Engineer: What is the target?

Analyst: An N-acetylmuramoyl-L-alanine amidase from Paracoccaceae, possibly just one domain of it. Such enzymes cleave bacterial cell wall peptidoglycan.

Engineer: The binder is a nanobody, and both chains are numbered sequentially, without an antibody scheme.

Target: MIAFPSPNFSDRRGGALPSLIVIHYTAMASSAEARARLCAPEHEVSAHWLVSEAGQAEALVPEALRAWHAGAGAWAGITDVNSHSIGIELANTGSQPFPEPQMAALEDLLRGIMARWQIAPQGVIGHSDMAPLR

Starting binder: QVQLQESGGGLVQAGGSLRLSCAASGSTSTIYIMDWDRQAPGKQRELVATINLDGVAHYADSVKGRFTISRDNAKNTVYLQMNSLKPEDTAVYYCNAVTVDEGQYATKYWGQGTQVTVSS

In silico complex, binder last:
Amino acid sequence: MIAFPSPNFSDRRGGALPSLIVIHYTAMASSAEARARLCAPEHEVSAHWLVSEAGQAEALVPEALRAWHAGAGAWAGITDVNSHSIGIELANTGSQPFPEPQMAALEDLLRGIMARWQIAPQGVIGHSDMAPLR
Amino acid sequence: QVQLQESGGGLVQAGGSLRLSCAASGSTSTIYIMDWDRQAPGKQRELVATINLDGVAHYADSVKGRFTISRDNAKNTVYLQMNSLKPEDTAVYYCNAVTVDEGQYATKYWGQGTQVTVSS
Repeated sequence: MIAFPSPNFSDRRGGALPSLIVIHYTAMASSAEARARLCAPEHEVSAHWLVSEAGQAEALVPEALRAWHAGAGAWAGITDVNSHSIGIELANTGSQPFPEPQMAALEDLLRGIMARWQIAPQGVIGHSDMAPLR
Repeated sequence: QVQLQESGGGLVQAGGSLRLSCAASGSTSTIYIMDWDRQAPGKQRELVATINLDGVAHYADSVKGRFTISRDNAKNTVYLQMNSLKPEDTAVYYCNAVTVDEGQYATKYWGQGTQVTVSS
């Protein structure tokens, strides 16, 4: 685990604690490009974790704080997903399979987060599992 | 435990300025966020301005362009420069700080507040 602090964080609204883990992929060419974007203040986006193609987990935002990884959307009636969740970004172009080392690192990371915050497996969702407002 | 001491409040005429300060002491954990909230009599406490340790700031709409939050990380001190004050800015202003310990738990600490009164 390596730390690459992002400045893109705030306090969780309403005293919320993490109860969800949202898994994203970066849709970018490399983990280095993703890191640069997630850590640049002008992009106003971040995640708690970035997992490289080689399976290195990088800590960007403290888990107790609000990262900016979910857009407008809802899951199980929760509309401020950022305040209620841990965001994990997997470095991937979106058109390639996820490498085995990356998936192994993700599994270890999920196990740790779920234990820390008492999150059940049902609380681990992909970005597409969040319903858009319609 | 973190102790917060606000200063700089007082009585000022409308259109005037005040600068609030809040010094944090006793922290063994990094202070990630420092905020100013305010509460007028009979009203709910509201966020006025927030700043994180990297200087990213946000403001309530009612104060944008008039108030500026800043912090000195070496002194664990946050400031609120309040310009073009209006009678509706009259309130007790509270400093608060959010720490995150190595165990990943956030703790929020509050100051006792400082009165700001803006006369017309």

Where does it sit?

Analyst: Mainly on loops. Binder Y32 lies against target F9, P62 and L65, and binder I33 against target F9, S10 and D11. In CDR2, N52 hydrogen-bonds to the target backbone at P7 and F9. In CDR3, K108 forms a salt bridge with target D11. All structures and binding effects here are computational predictions, not measurements.

Engineer: Good or bad for binding: V56I+Y105H?

Analyst: Very good, by prediction, and this becomes the working design. In CDR2, V56 only grazes target P7 and W68, whereas isoleucine rests against both, plausibly because its extra carbon reaches their rings. In CDR3, Y105 brushes target A64 and R116, and histidine makes no lasting contact. Binder Q104 also gains hydrogen bonds to the target backbone at E63 and A64. The edits come together, so neither gets sole credit.

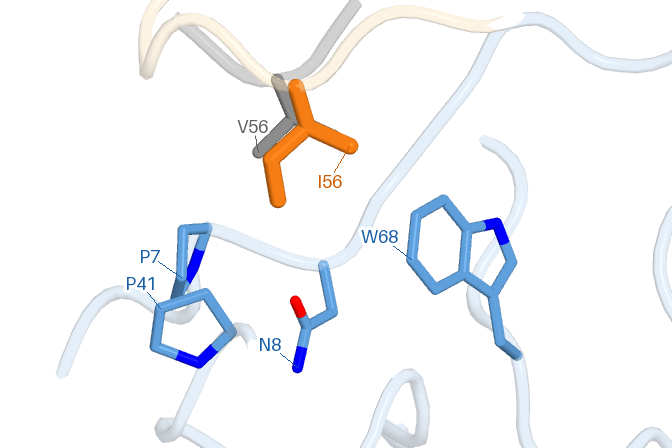
V56I near target P7 and W68, with the old side chain gray, the new one orange and target residues blue. Dashes in these pictures mark polar contacts in a single prediction; only those that persist from model to model count as bonds in the text.

Engineer: Does I33Y+Q104R weaken or strengthen the grip?

Analyst: It greatly weakens the predicted grip. The binder can no longer be placed reliably, so there are no new contacts to read. Tyrosine may be too bulky where CDR1's I33 meets target F9, S10 and D11, or arginine may disturb Q104's hydrogen bonds.

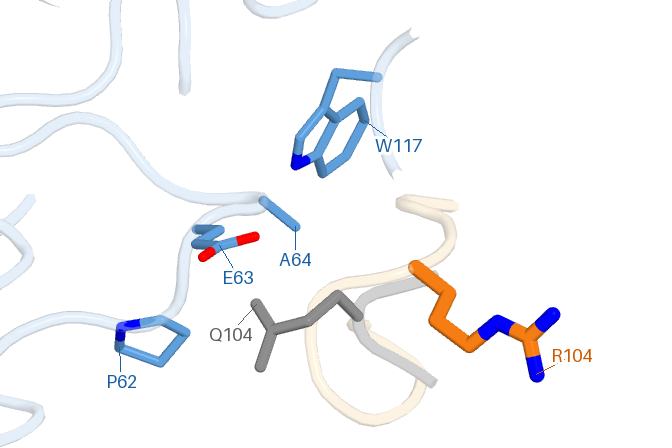
Q104R overlaid on the earlier pose, near target P62, E63 and A64.

Engineer: How does binding shift, if at all, with Y32P+K108R?

Analyst: Downward in the model, so neither edit is kept. Proline at 32 holds on to target F9 and L65 but loses P62, and it may also constrain the CDR1 backbone. Arginine preserves the salt bridge to target D11. The visible loss is at 32, though this pair alone cannot assign the cause.

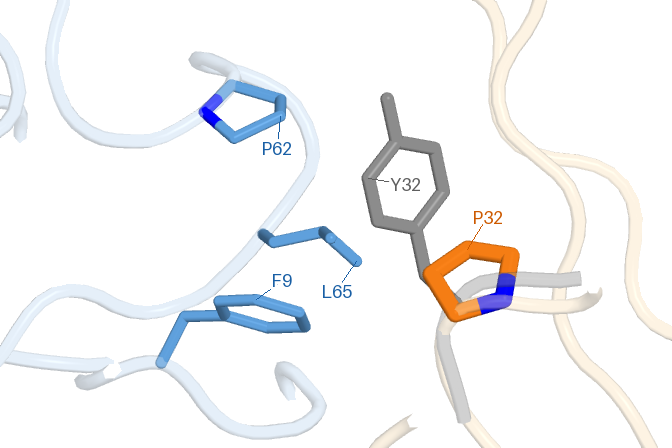
Y32P beside target F9, P62 and L65.

Engineer: Would dropping Y32L+V98A from the panel mean missing a better binder?

Analyst: No, drop it; predicted binding declines sharply, and no dependable pose emerges. Leucine may cover target F9, P62 and L65 less well than tyrosine's flat ring. CDR3's V98 only skims target D11 and L65, but shrinking it could unsettle its own loop.

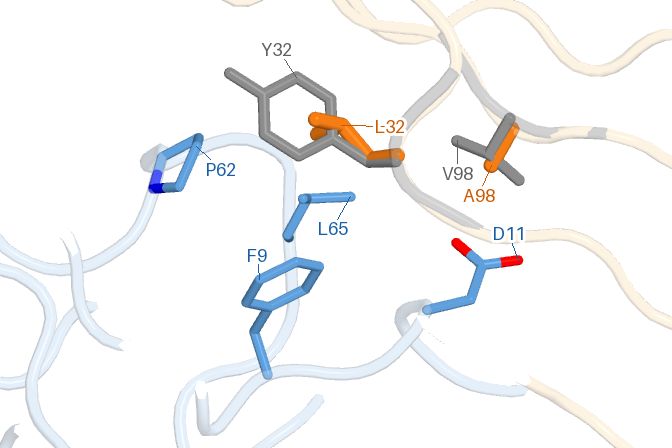
Y32L+V98A overlaid on the earlier pose, near target F9, D11, P62 and L65.

Engineer: Is I56K+Q104V good or bad for binding?

Analyst: Very bad, as computed. Lysine keeps target W68 and forms a salt bridge with target E44, but loses P7. Valine gives up glutamine's contacts with target P62, E63 and A64 and leans on R116 instead, while binder G103 bonds backbone to backbone with E63. The new polar contacts apparently fail to repay the losses.

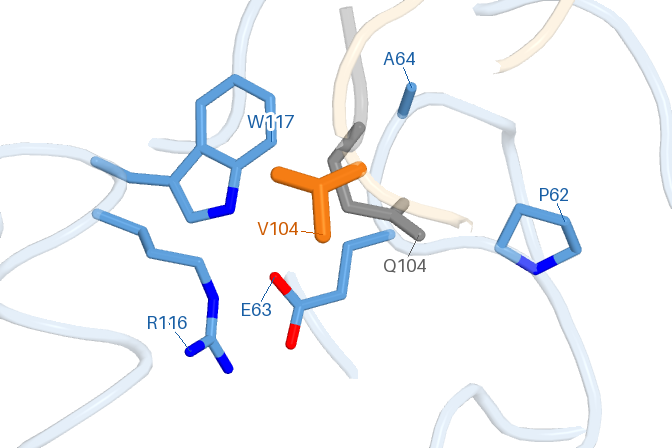
Q104V among target P62, E63, A64 and R116.

Engineer: Is the grip weaker or stronger with I33L+K108R?

Analyst: Weaker, the prediction says. Leucine touches the same target residues as isoleucine, and arginine still pairs with target D11. However, target R13 now meets binder L47, forms salt bridges with binder D35 and D37, and lies close to the like charge of R108. Binder N52 loses its hydrogen bond to target F9. That suggests a rearranged, less favorable fit.

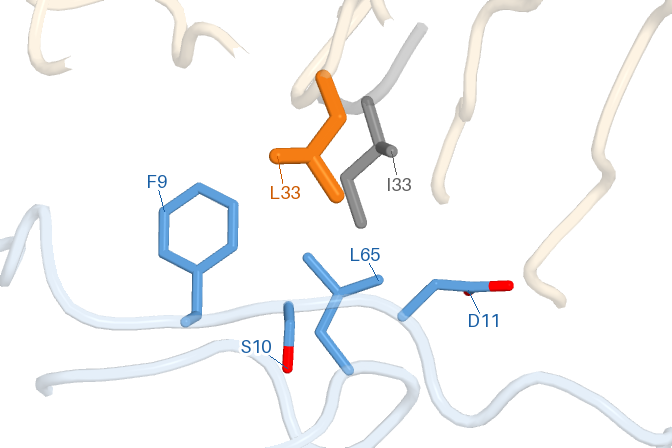
I33L against target F9, S10 and D11.

Engineer: Which way does binding move with Y32W+L53F?

Analyst: Far downward, in the model. Tryptophan keeps tyrosine's contacts with target F9, P62 and L65, and CDR2's position 53 only grazes F9 with either side chain. The contacts don't explain the decline.

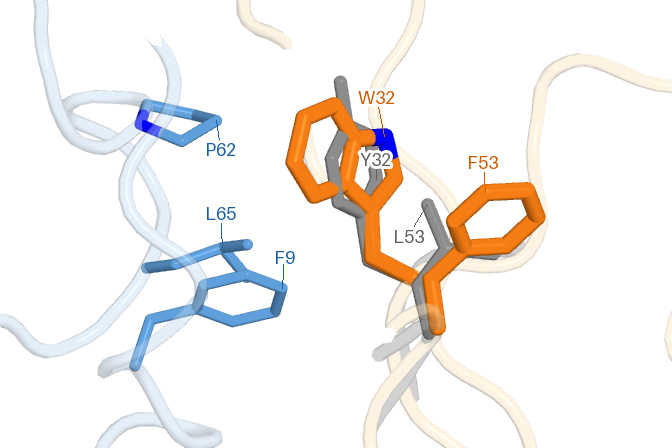
Y32W+L53F near target F9, P62 and L65.

Engineer: If I leave out Y32R+L53R, do I miss a better binder?

Analyst: No, it is expected to bind much worse. Arginine at 32 retains only target L65, losing F9 and P62, and arginine at 53 still hardly reaches F9. Charged side chains probably suit this nonpolar patch poorly.

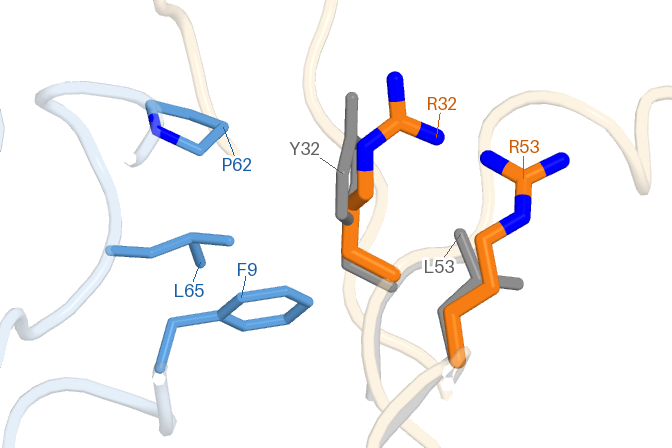
Y32R+L53R near target F9, P62 and L65.

Engineer: Good or bad: I33L+I56V?

Analyst: Very bad by prediction, with no trustworthy placement. Valine undoes the extension toward target P7 and W68, while leucine moves the side chain's branch point beside target F9. Both edits are conservative, which suggests that shape matters here as well as hydrophobicity.

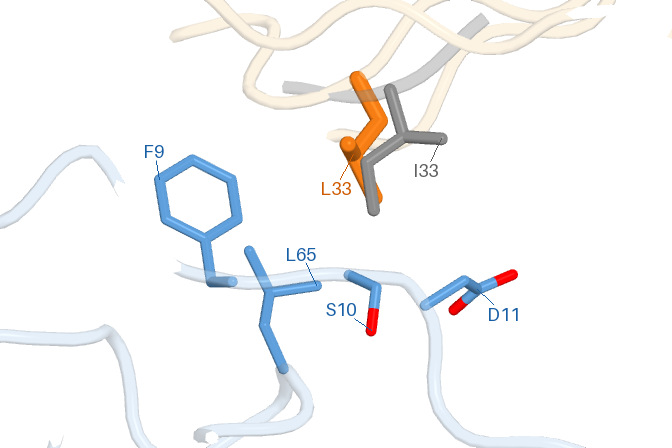
I33L beside target F9, S10 and D11.

Engineer: Does I56F+Q104G loosen or tighten the grip?

Analyst: The computed grip loosens greatly, and the pose becomes uncertain. Phenylalanine may be too large beside target P7 and W68. Glycine removes the side chain lying on target P62 and E63, and may make CDR3 floppier.

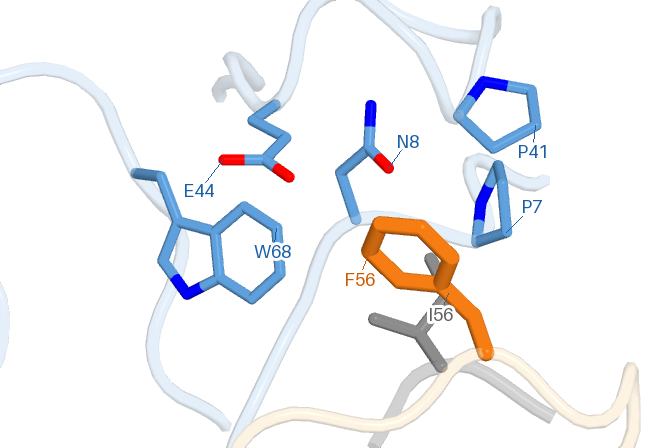
I56F near target P7 and W68.

Engineer: How does binding shift with H58F?

Analyst: Steeply downward in the prediction, with no settled pose. This lone edit isolates CDR2's H58, which rests on target W68. Phenylalanine is also aromatic, so the histidine's smaller size or polar nitrogens may be what matters.

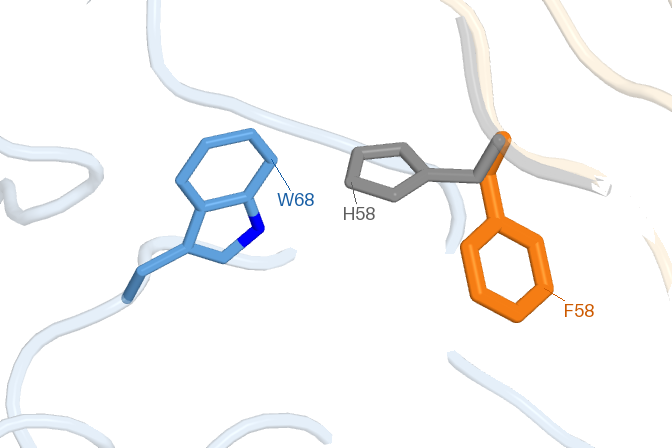
H58F overlaid on the earlier pose, next to target W68.

Engineer: I'm tempted to drop Y32M+I33T. Would I lose a better binder?

Analyst: No; modelled binding falls a long way, and the binder finds no convincing position. Both original residues lie against target F9. Trading a ring for a flexible chain, and isoleucine for a smaller polar residue, plausibly leaves F9 poorly covered.

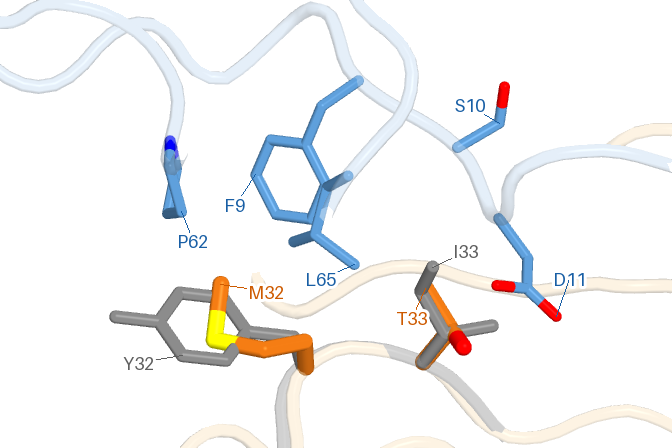
Y32M+I33T overlaid on the earlier pose, near target F9, D11, P62 and L65.

Engineer: Is N52V+D54S good or bad for binding?

Analyst: Predicted to be very bad, and the placement is unreliable. Valine's side chain cannot replace N52's hydrogen bonds to the target backbone at P7 and F9, while serine offers target P7 less surface than D54 does. The hydrogen bonds are the likelier loss, but that is an inference.

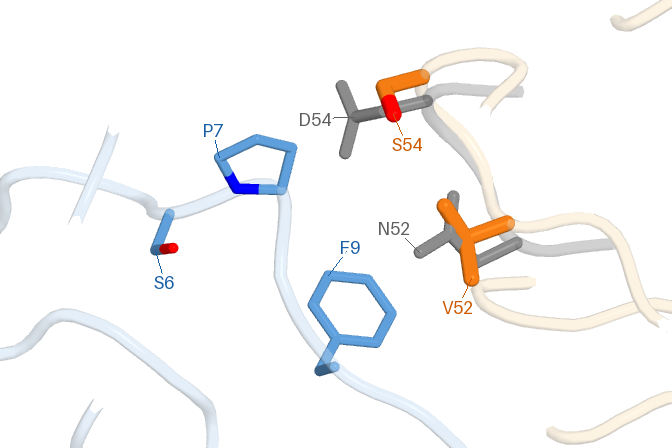
N52V+D54S beside target S6, P7 and F9.

Engineer: Does I33R weaken or strengthen the grip?

Analyst: It weakens the modelled grip severely, leaving no credible pose. Target D11 is close enough to offer an opposite charge, but I33 also nestles against target F9 and S10. A compact nonpolar side chain seems to serve better than a long charged one.

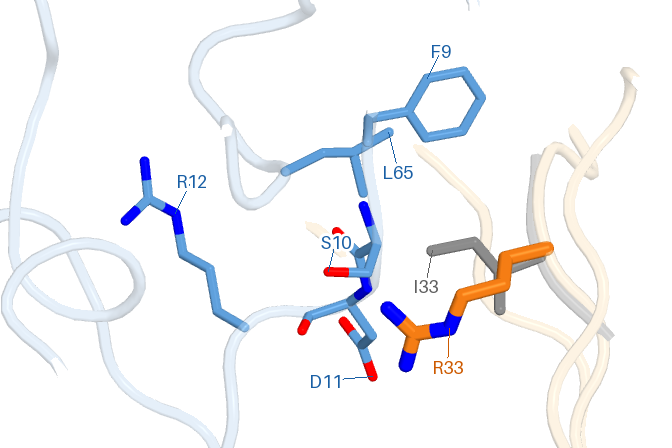
I33R overlaid on the earlier pose, near target F9, S10, D11 and R12.

Engineer: How does binding shift with K108R alone?

Analyst: Upward, by prediction, and it joins the working design. Both side chains form a salt bridge with target D11. Arginine's flat guanidinium group may engage the carboxylate better, though the contacts don't show a difference. This also points to Y32P and I33L as the liabilities in the earlier pairings with K108R.

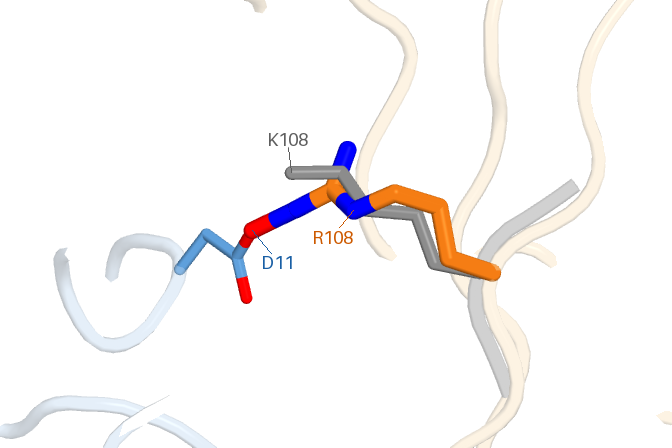
K108R facing target D11.

Engineer: Would dropping D54Y+Q104F mean missing a better binder?

Analyst: Yes, keep it; it is expected to bind better and becomes the working design. Tyrosine at 54 retains target P7 and adds F9. Q104 hydrogen-bonds to the target backbone at E63 and A64 and touches W117. Phenylalanine instead settles into a largely nonpolar patch of target M1, A3, P5, A59, L60, V61 and P62, which includes strand residues.

Binder I33 gains target L65, and binder V100 trades A64 for P62. Binder I56 loses target P7, and binder H58 leaves W68. Burying more nonpolar surface plausibly outweighs the losses, but the two edits are not separated.

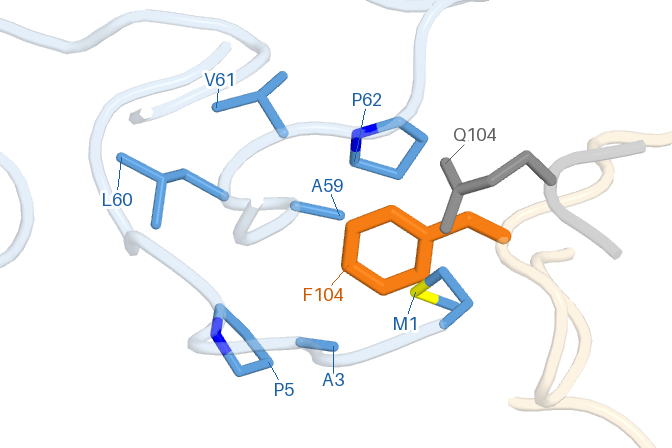
Q104F, with the old binder overlaid on the new pose, among target M1, A3, P5, A59, L60, V61 and P62.

Engineer: Which design is best overall?

Analyst: That one, carrying D54Y+V56I+Q104F+Y105H+K108R. It is predicted to bind far better than the start, with a confidently modelled interface.

Final binder: QVQLQESGGGLVQAGGSLRLSCAASGSTSTIYIMDWDRQAPGKQRELVATINLYGIAHYADSVKGRFTISRDNAKNTVYLQMNSLKPEDTAVYYCNAVTVDEGFHATRYWGQGTQVTVSS

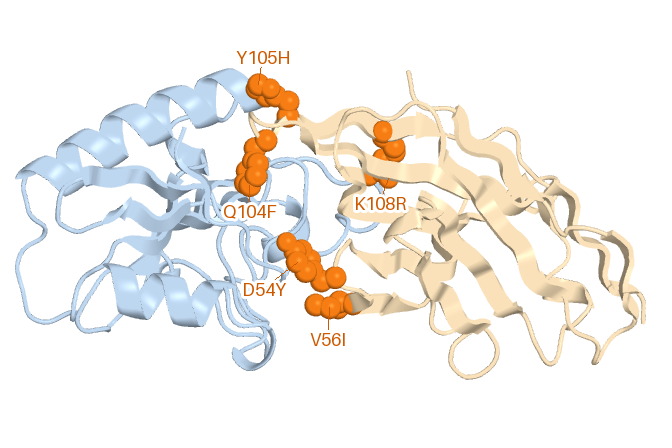
The whole final complex, with the target pale blue, the binder pale orange and side chains that differ from the start as orange spheres.

Engineer: What does this target want from a binder?

Analyst: The predictions favor nonpolar cover around target F9, with polar anchors beside it. On the binder, that means tyrosine at 32, isoleucine at 33, asparagine at 52 for the target backbone, and arginine at 108 for target D11. They also favor isoleucine at 56 against target W68, and tyrosine at 54 together with phenylalanine at 104, reaching target P7 and F9 and the patch around P5 and V61, respectively.

They argue against arginine or leucine at 33, proline at 32 and, at least in the earlier pose, phenylalanine at 58. Other replacements at 32, 33, 52 and 56 fare poorly too, though only as parts of pairs. Extra salt bridges are no guarantee of better predicted binding when existing packing or hydrogen bonds are lost.